Researcher: The target is a YdhG-like domain-containing protein from Actinomycetota, possibly just one domain of it, and the binder is a 94-residue minibinder.

Target sequence: MSSFDDYLDSVADAADRAALQHVREVVLAVEPTAEEGTSYAMPAFRFRSKPLLGVTAAKTHLSLFPFSPAVIDAVRHRLDGHRLSKGTVRFTAETPVPDEILLEIVRLRRAEITG

Starting design: GPEEEALRAMEAIVRAVVENLGLTREQAESAFDYLLRQAVEIGDEEEVDRIALEVGRKLIDDEDKAREFVMLFMDYVRYKYGPDFWERAKRARQ

Computed backbone of the complex, before any changes:
């Protein structure tokens, strides 16, 4: 049982759980060897011992943590309906990050890790 | 050289805490000084992650920004003590 499965079990809202599970599916489609664990006290996928993507459920939203302001900057102009910071992309089950953008976020971060 | 680059990175991190997370410079430096002492005394990355999140939550109302605070602090540790600090600290506790 992975720590991500344990985290999903802790998320009360079924739609939120499904949205988080979908994020996991996209991550694994980009990098099948990604490990599930924690980084910086949050659920995170890891690749080559580095954090690849974190994802959390908050009270009123979900958040992606690409662990890279550069990745967020690269996709900012394609995320008109989402709140962004230097370190996060906020979304909800009702307004998810579109798959093509989520794939790009993961690919860009993966590329940073491989150098 | 590498020491000067590490100092520039550490300064950029403190500035990011101030500019992006809304702390005063004094708050950022005081919090980091405290957390560095915890990192050295405890020597366990997961426990220090948790303590850093607790500190971030006390200083910052926004949960996402409190988690960003943890990421910035842990990068600061990597520049200050090197990328293998947590592994060295774990070995020293045995």
């Amino acid at each position: 049982m992975s720590s991500f499965d344990d985290y999903l079990d802790s998320v009360a809202d079924a739609a939120d759980r499904a949205a988080l599970q979908h994020v996991r599916e996209v991550v694994l489609a980009v990098e099948p060897t990604a490990e599930e664990g924690t980084s910086y006290a949050m659920p995170a996928f890891r690749f080559r011992s580095k954090p690849l993507l974190g994802v959390t459920a908050a009270k009123t939203h979900l958040s992606l943590f690409p662990f890279s302001p550069a990745v967020i900057d690269a996709v900012r102009h394609r995320l008109d309906g989402h709140r962004l910071s230097k370190g996060t992309v906020r979304f909800t089950a009702e307004t998810p990050v579109p798959d093509e953008i989520l794939l790009e976020i993961v690919r860009l971060r993966r590329a940073e890790i491989t150098g | 050289g590498p020491e000067e680059e590490a100092l520039r990175a550490m300064e950029a991190i403190v500035r990011a805490v101030v500019e992006n997370l809304g702390l005063t410079r004094e708050q950022a430096e005081s919090a980091f000084d405290y957390l560095l002492r915890q990192a050295v005394e405890i020597g366990d990355e997961e426990e220090v992650d948790r303590i850093a999140l607790e500190v971030g939550r006390k200083l910052i109302d926004d949960e996402d920004k409190a988690r960003e605070f943890v990421m910035l602090f842990m990068d600061y540790v990597r520049y200050k003590y090197g990328p293998d600090f947590w592994e060295r600290a774990k070995r020293a506790r045995q």

Where do they meet?

Modeller: The site includes target strand residues T56, S63, F65 and R90, and loops carrying S39 to M42, H61, F67 and S85 to T88. The binder faces it mainly with helix 4. Nothing here is measured: structures and binding effects are all computed predictions.

Researcher: Is the L72K mutant predicted to be a stronger binder than the start?

Modeller: Yes, it is predicted to be stronger, and it becomes the current lead. Neither leucine nor lysine at this helix 4 position keeps in contact with the target, and binder E68 stops resting against target T88. These contacts don't explain the gain.

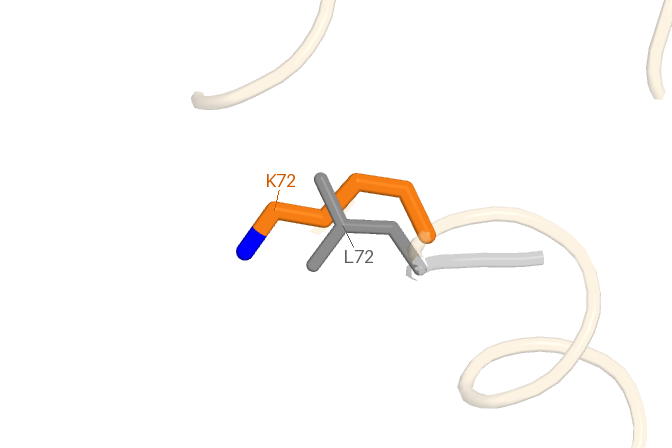
L72K, with the old side chain gray and the new one orange; target residues, blue in close-ups, are too distant to appear. Each close-up shows one of several predicted models, with close polar atoms joined by dashes; the text follows the consensus of the predictions, so the two can differ.

Researcher: What should M71I do to target engagement?

Modeller: Much stronger engagement is predicted, so this is now the current lead. Methionine here on helix 4 lies against target Y40, F65 and F67, while isoleucine touches only Y40 and F67. A compact, branched hydrophobic side chain may fit these rings better, with less flexibility to lose on binding.

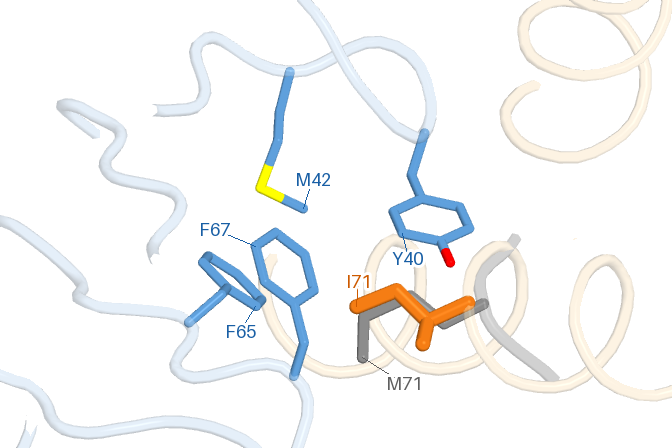
M71I beside target Y40, M42, F65 and F67.

Researcher: Does R67L improve complementarity at the interface?

Modeller: Yes, predicted binding improves, and the substitution is carried forward. The helix 4 arginine hydrogen-bonds to the backbone of target A41 and lies along M42, T56 and F65. Leucine keeps only M42 and F65, while binder I71 gains contact with target M42. Hydrophobic packing seems able to make up for the lost bond.

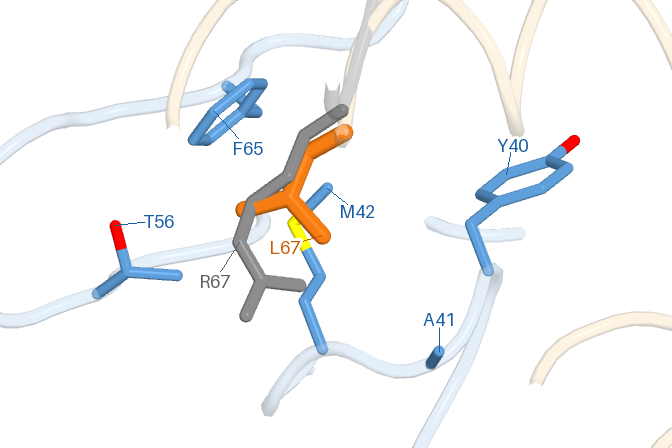
R67L with target Y40, A41, M42, T56 and F65.

Researcher: Do L53Y and I71L together weaken or strengthen binding?

Modeller: They greatly weaken predicted binding, so the current lead stands. In it, L53 on helix 3 touches target A41, and binder I71 meets target Y40, M42 and F67. The mutant cannot be placed reliably on the target. Tyrosine's bulk or leucine's different branching could be responsible, but their effects can't be separated.

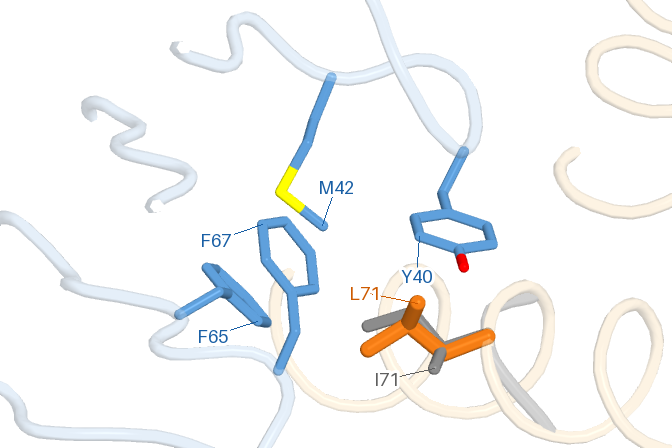
I71L laid onto the earlier design's pose, with target Y40, M42, F65 and F67.

Researcher: Is the R78L mutant expected to bind more strongly?

Modeller: No, it is predicted to be far weaker. R78 on helix 4 hydrogen-bonds to target Y40, whereas leucine makes no lasting contact. It presumably lacks both the reach and the polar tip that this interaction needs.

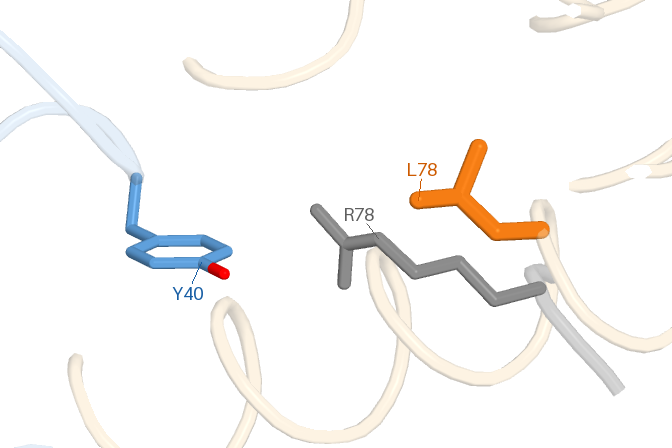
R78L and target Y40.

Researcher: What is the consequence of combining L67R with M74G?

Modeller: Engagement is predicted to be stronger, making this the current lead. On helix 4, the restored arginine regains its bond to the target's A41 backbone and its contact with T56. Binder M74 leans on target Y40, which glycine hardly reaches.

Researcher: Can either substitution take the credit?

Modeller: Indirectly, M74G can. It is the only difference from the earlier lead carrying L72K and M71I, and this mutant outranks the design that beat that one. Removing the methionine may give target Y40 room, though the contacts don't establish that. Nor does this show that arginine beats leucine.

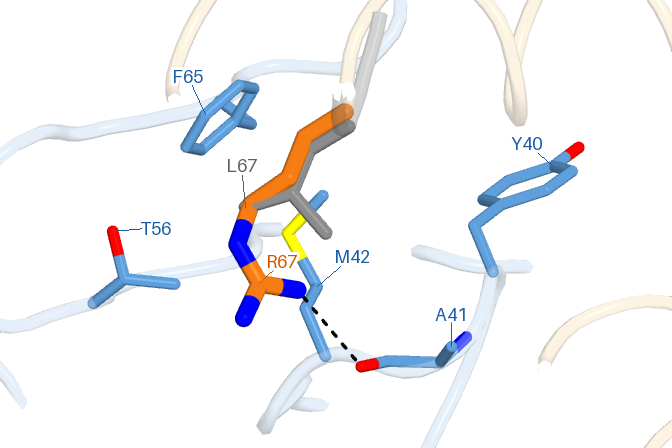
L67R with target Y40, A41, M42, T56 and F65.

Researcher: Does D64H improve the fit to the target?

Modeller: No, computed binding worsens sharply. D64 on helix 4 hydrogen-bonds to target H61 and S63, forms a salt bridge with R90, and sits against F65 and T88. The histidine mutant has no dependable bound arrangement. A larger, mostly neutral ring probably cannot replace the carboxylate in this network.

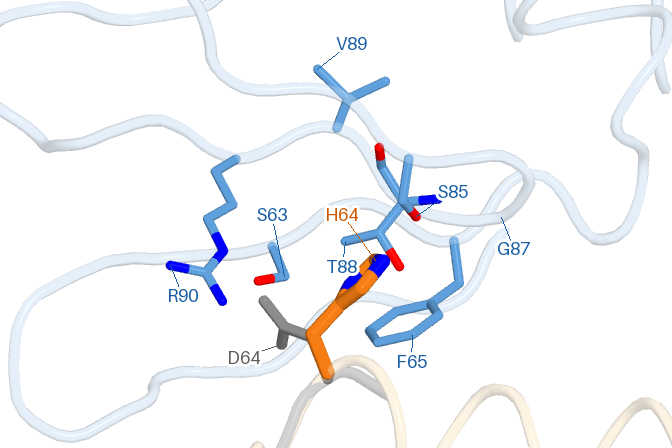
D64H laid onto the earlier design's pose, near target S63, F65, T88 and R90.

Researcher: Does D64Y weaken or strengthen binding?

Modeller: It weakens predicted binding severely, leaving the binder's placement uncertain. Tyrosine can hydrogen-bond, but its hydroxyl lies much farther from the backbone, probably too far out to serve target H61 and S63. It also offers target R90 no negative charge.

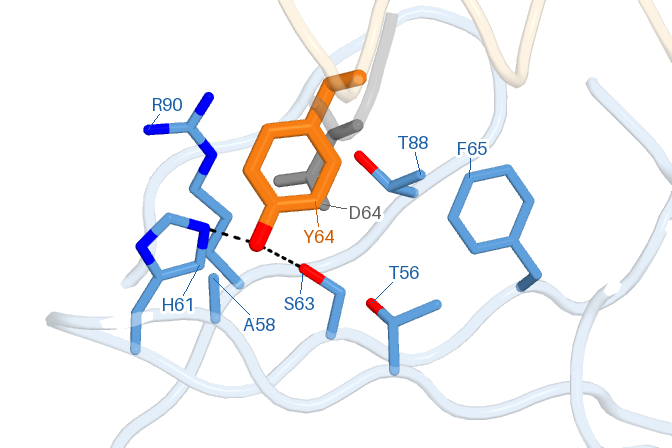
D64Y among target H61, S63, F65, T88 and R90.

Researcher: Is the D49Q mutant a stronger binder in the predictions?

Modeller: No, it is modelled as weaker. D49 on helix 3 hydrogen-bonds to the backbone of target Y40 and touches Y40 and A41. Glutamine keeps the bond and the Y40 contact but loses A41. The shorter aspartate may tuck more closely against this loop, and its charge may also matter.

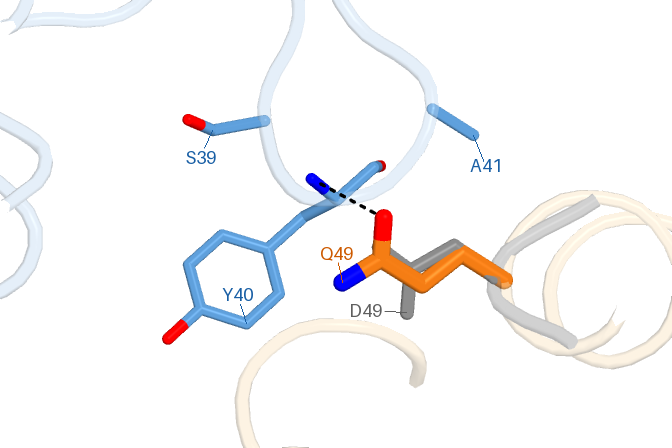
D49Q beside target S39, Y40 and A41.

Researcher: What do you expect E68P to do to engagement?

Modeller: I expect much weaker engagement. Binder E68 hydrogen-bonds to target S85 and T88 and rests on G87, while the mutant yields no trustworthy complex. Proline cannot make those bonds and lacks the backbone amide hydrogen that a helix uses, so it may also distort helix 4.

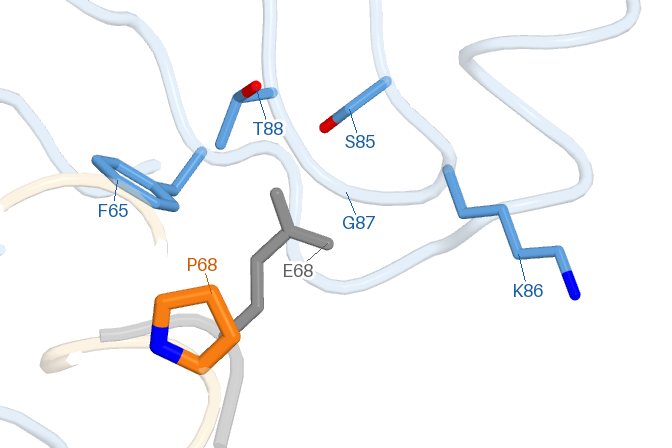
E68P with target F65 and S85 to T88.

Researcher: Does D49P improve complementarity?

Modeller: No, predicted binding worsens. Proline still touches target Y40 and A41, but the bond to the Y40 backbone disappears, and binder L53 loses contact with target A41. Taken with the glutamine result, this suggests that the position needs both a hydrogen bond and a close fit.

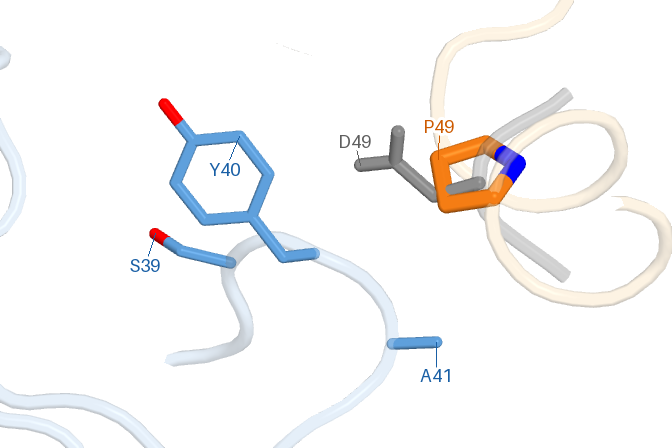
D49P beside target S39, Y40 and A41.

Researcher: Does R67H strengthen binding or weaken it?

Modeller: It is predicted to weaken it. Histidine keeps contact with target M42, T56 and F65 but loses the A41 backbone bond. Binder E68 also trades its hydrogen bond to target T88 for simple contact. Leucine lacks the A41 bond too, yet helps in an earlier background, so the cause may be histidine's rigid, polar ring or the change at E68.

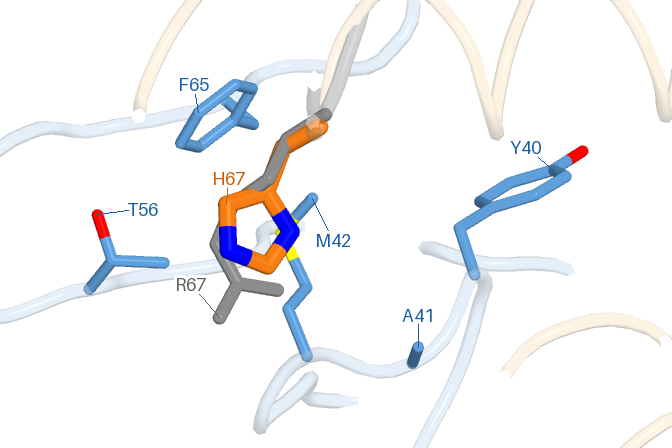
R67H with target Y40, A41, M42, T56 and F65.

Researcher: Is a mutant with D49A and I71M predicted to bind more strongly?

Modeller: No, its computed binding is far weaker. Alanine still touches target Y40, but loses the backbone bond and the A41 contact. Methionine adds target F65 to Y40 and F67. Both substitutions plausibly cost something, given the other results at these positions, but their shares are unknown.

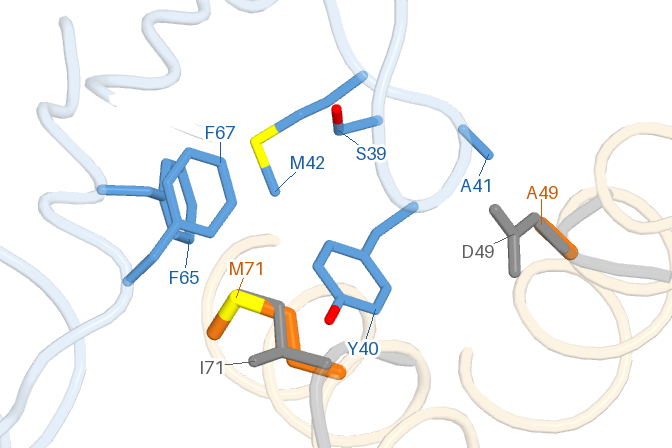
D49A and I71M with target S39 to M42, F65 and F67.

Researcher: What follows for engagement from D64N with I71K?

Modeller: Far weaker engagement is predicted, with no reliable placement on the target. Asparagine keeps roughly aspartate's shape but lacks the charge that pairs with target R90. Lysine brings a charge to where isoleucine meets target Y40 and F67. Either could be enough, so this doesn't tell us how asparagine fares alone.

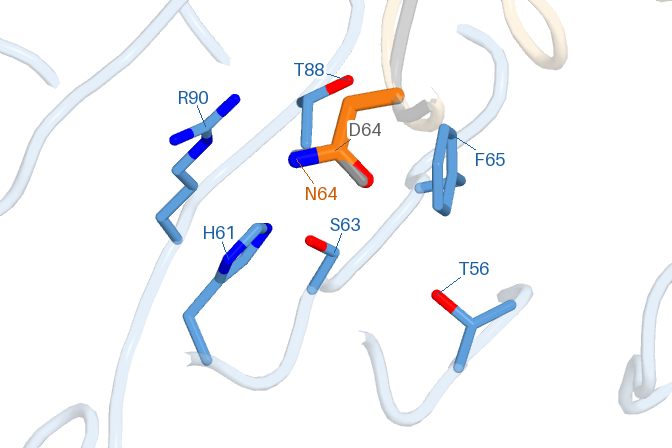
D64N laid onto the earlier design's pose, near target H61, S63, F65 and R90.

Researcher: Does D64A make the interface more complementary?

Modeller: No, modelled binding is much worse, and no convincing complex emerges. Alanine can neither hydrogen-bond to target H61 and S63 nor pair with R90. Since a small side chain fares badly too, crowding alone is unlikely to explain this position; the common loss is the carboxylate.

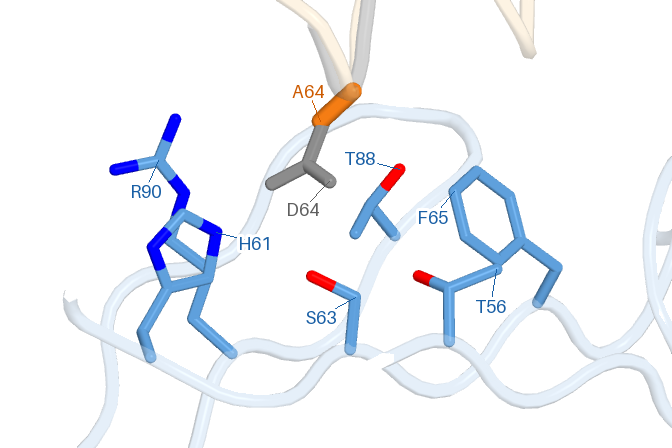
D64A laid onto the earlier design's pose, near target H61, S63, F65 and R90.

Researcher: Does V70Y weaken or strengthen binding?

Modeller: It greatly weakens predicted binding. Valine on helix 4 sits against target Y40. Tyrosine gives that up, instead hydrogen-bonding to target S39 and touching A41. The ring may be too large for valine's place, and the new bond apparently doesn't compensate.

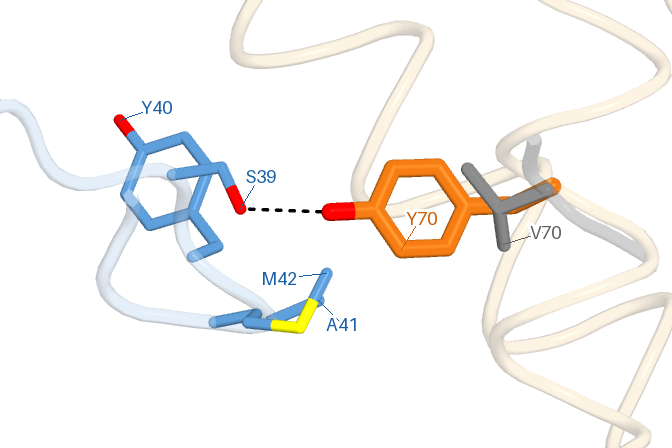
V70Y with target S39, Y40, A41 and M42.

Researcher: Should V70Q with I71P give a stronger binder?

Modeller: No, a far weaker one is predicted, with its position on the target unresolved. The pair replaces hydrophobic side chains that meet target Y40 and, for isoleucine, F67. Glutamine's polarity may suit that surface poorly, and proline may bend helix 4, but neither can be singled out.

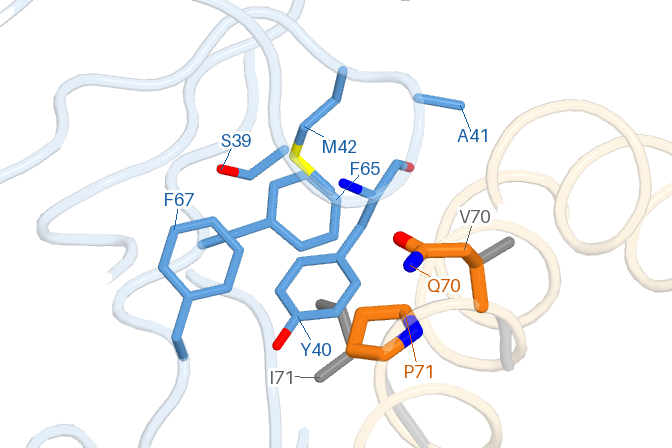
V70Q and I71P laid onto the earlier design's pose, with target S39 to M42, F65 and F67.

Researcher: What is the prediction for engagement with I71R?

Modeller: Much weaker engagement is expected. Isoleucine nestles against target Y40 and F67, while the arginine mutant has no credible docked arrangement. A long, charged side chain is probably hard to accommodate among those rings and costly to take out of water.

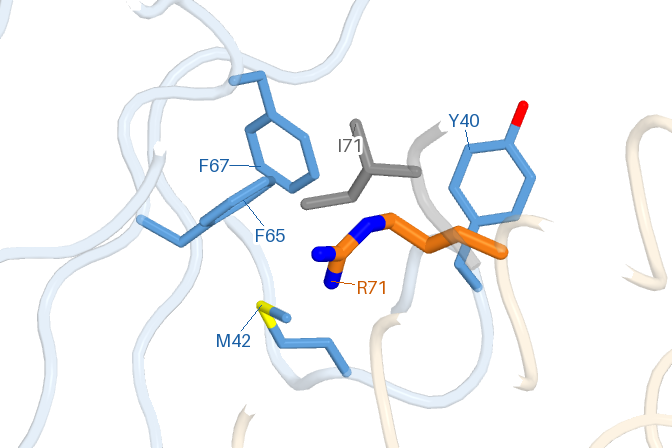
I71R beside target Y40, M42, F65 and F67.

Researcher: Which design is best overall?

Modeller: The current lead, which carries M71I, L72K and M74G, with arginine back at position 67. It is predicted to bind far better than the start, and its interface is modelled with confidence.

Final sequence: GPEEEALRAMEAIVRAVVENLGLTREQAESAFDYLLRQAVEIGDEEEVDRIALEVGRKLIDDEDKAREFVIKFGDYVRYKYGPDFWERAKRARQ

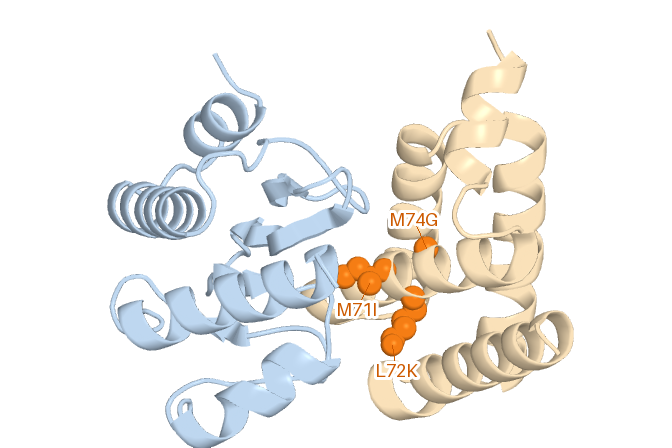
The final complex, with the target pale blue, the binder pale orange and side chains that differ from the start as orange spheres.

Researcher: What does this target want from a binder?

Modeller: The predictions favor compact hydrophobic side chains surrounded by well-placed polar ones. On the binder, that means valine at 70 against target Y40 and isoleucine at 71 against Y40 and F67. Around them, they favor aspartate at 64 for target H61, S63 and R90, aspartate at 49 for the Y40 backbone, and arginine at 78 to reach Y40. Glutamate at 68 suits target S85 and T88, though proline is its only comparison.

Binder position 67 accepts arginine or leucine against target M42 and F65, with histidine less favored. Glycine at 74 and lysine at 72 help for reasons the contacts leave open. The predictions argue against losing the carboxylate at 64 or 49, a large ring at 70, a long or charged side chain at 71, and proline in the contacting helices. Touching more of the target is no guarantee of better predicted binding.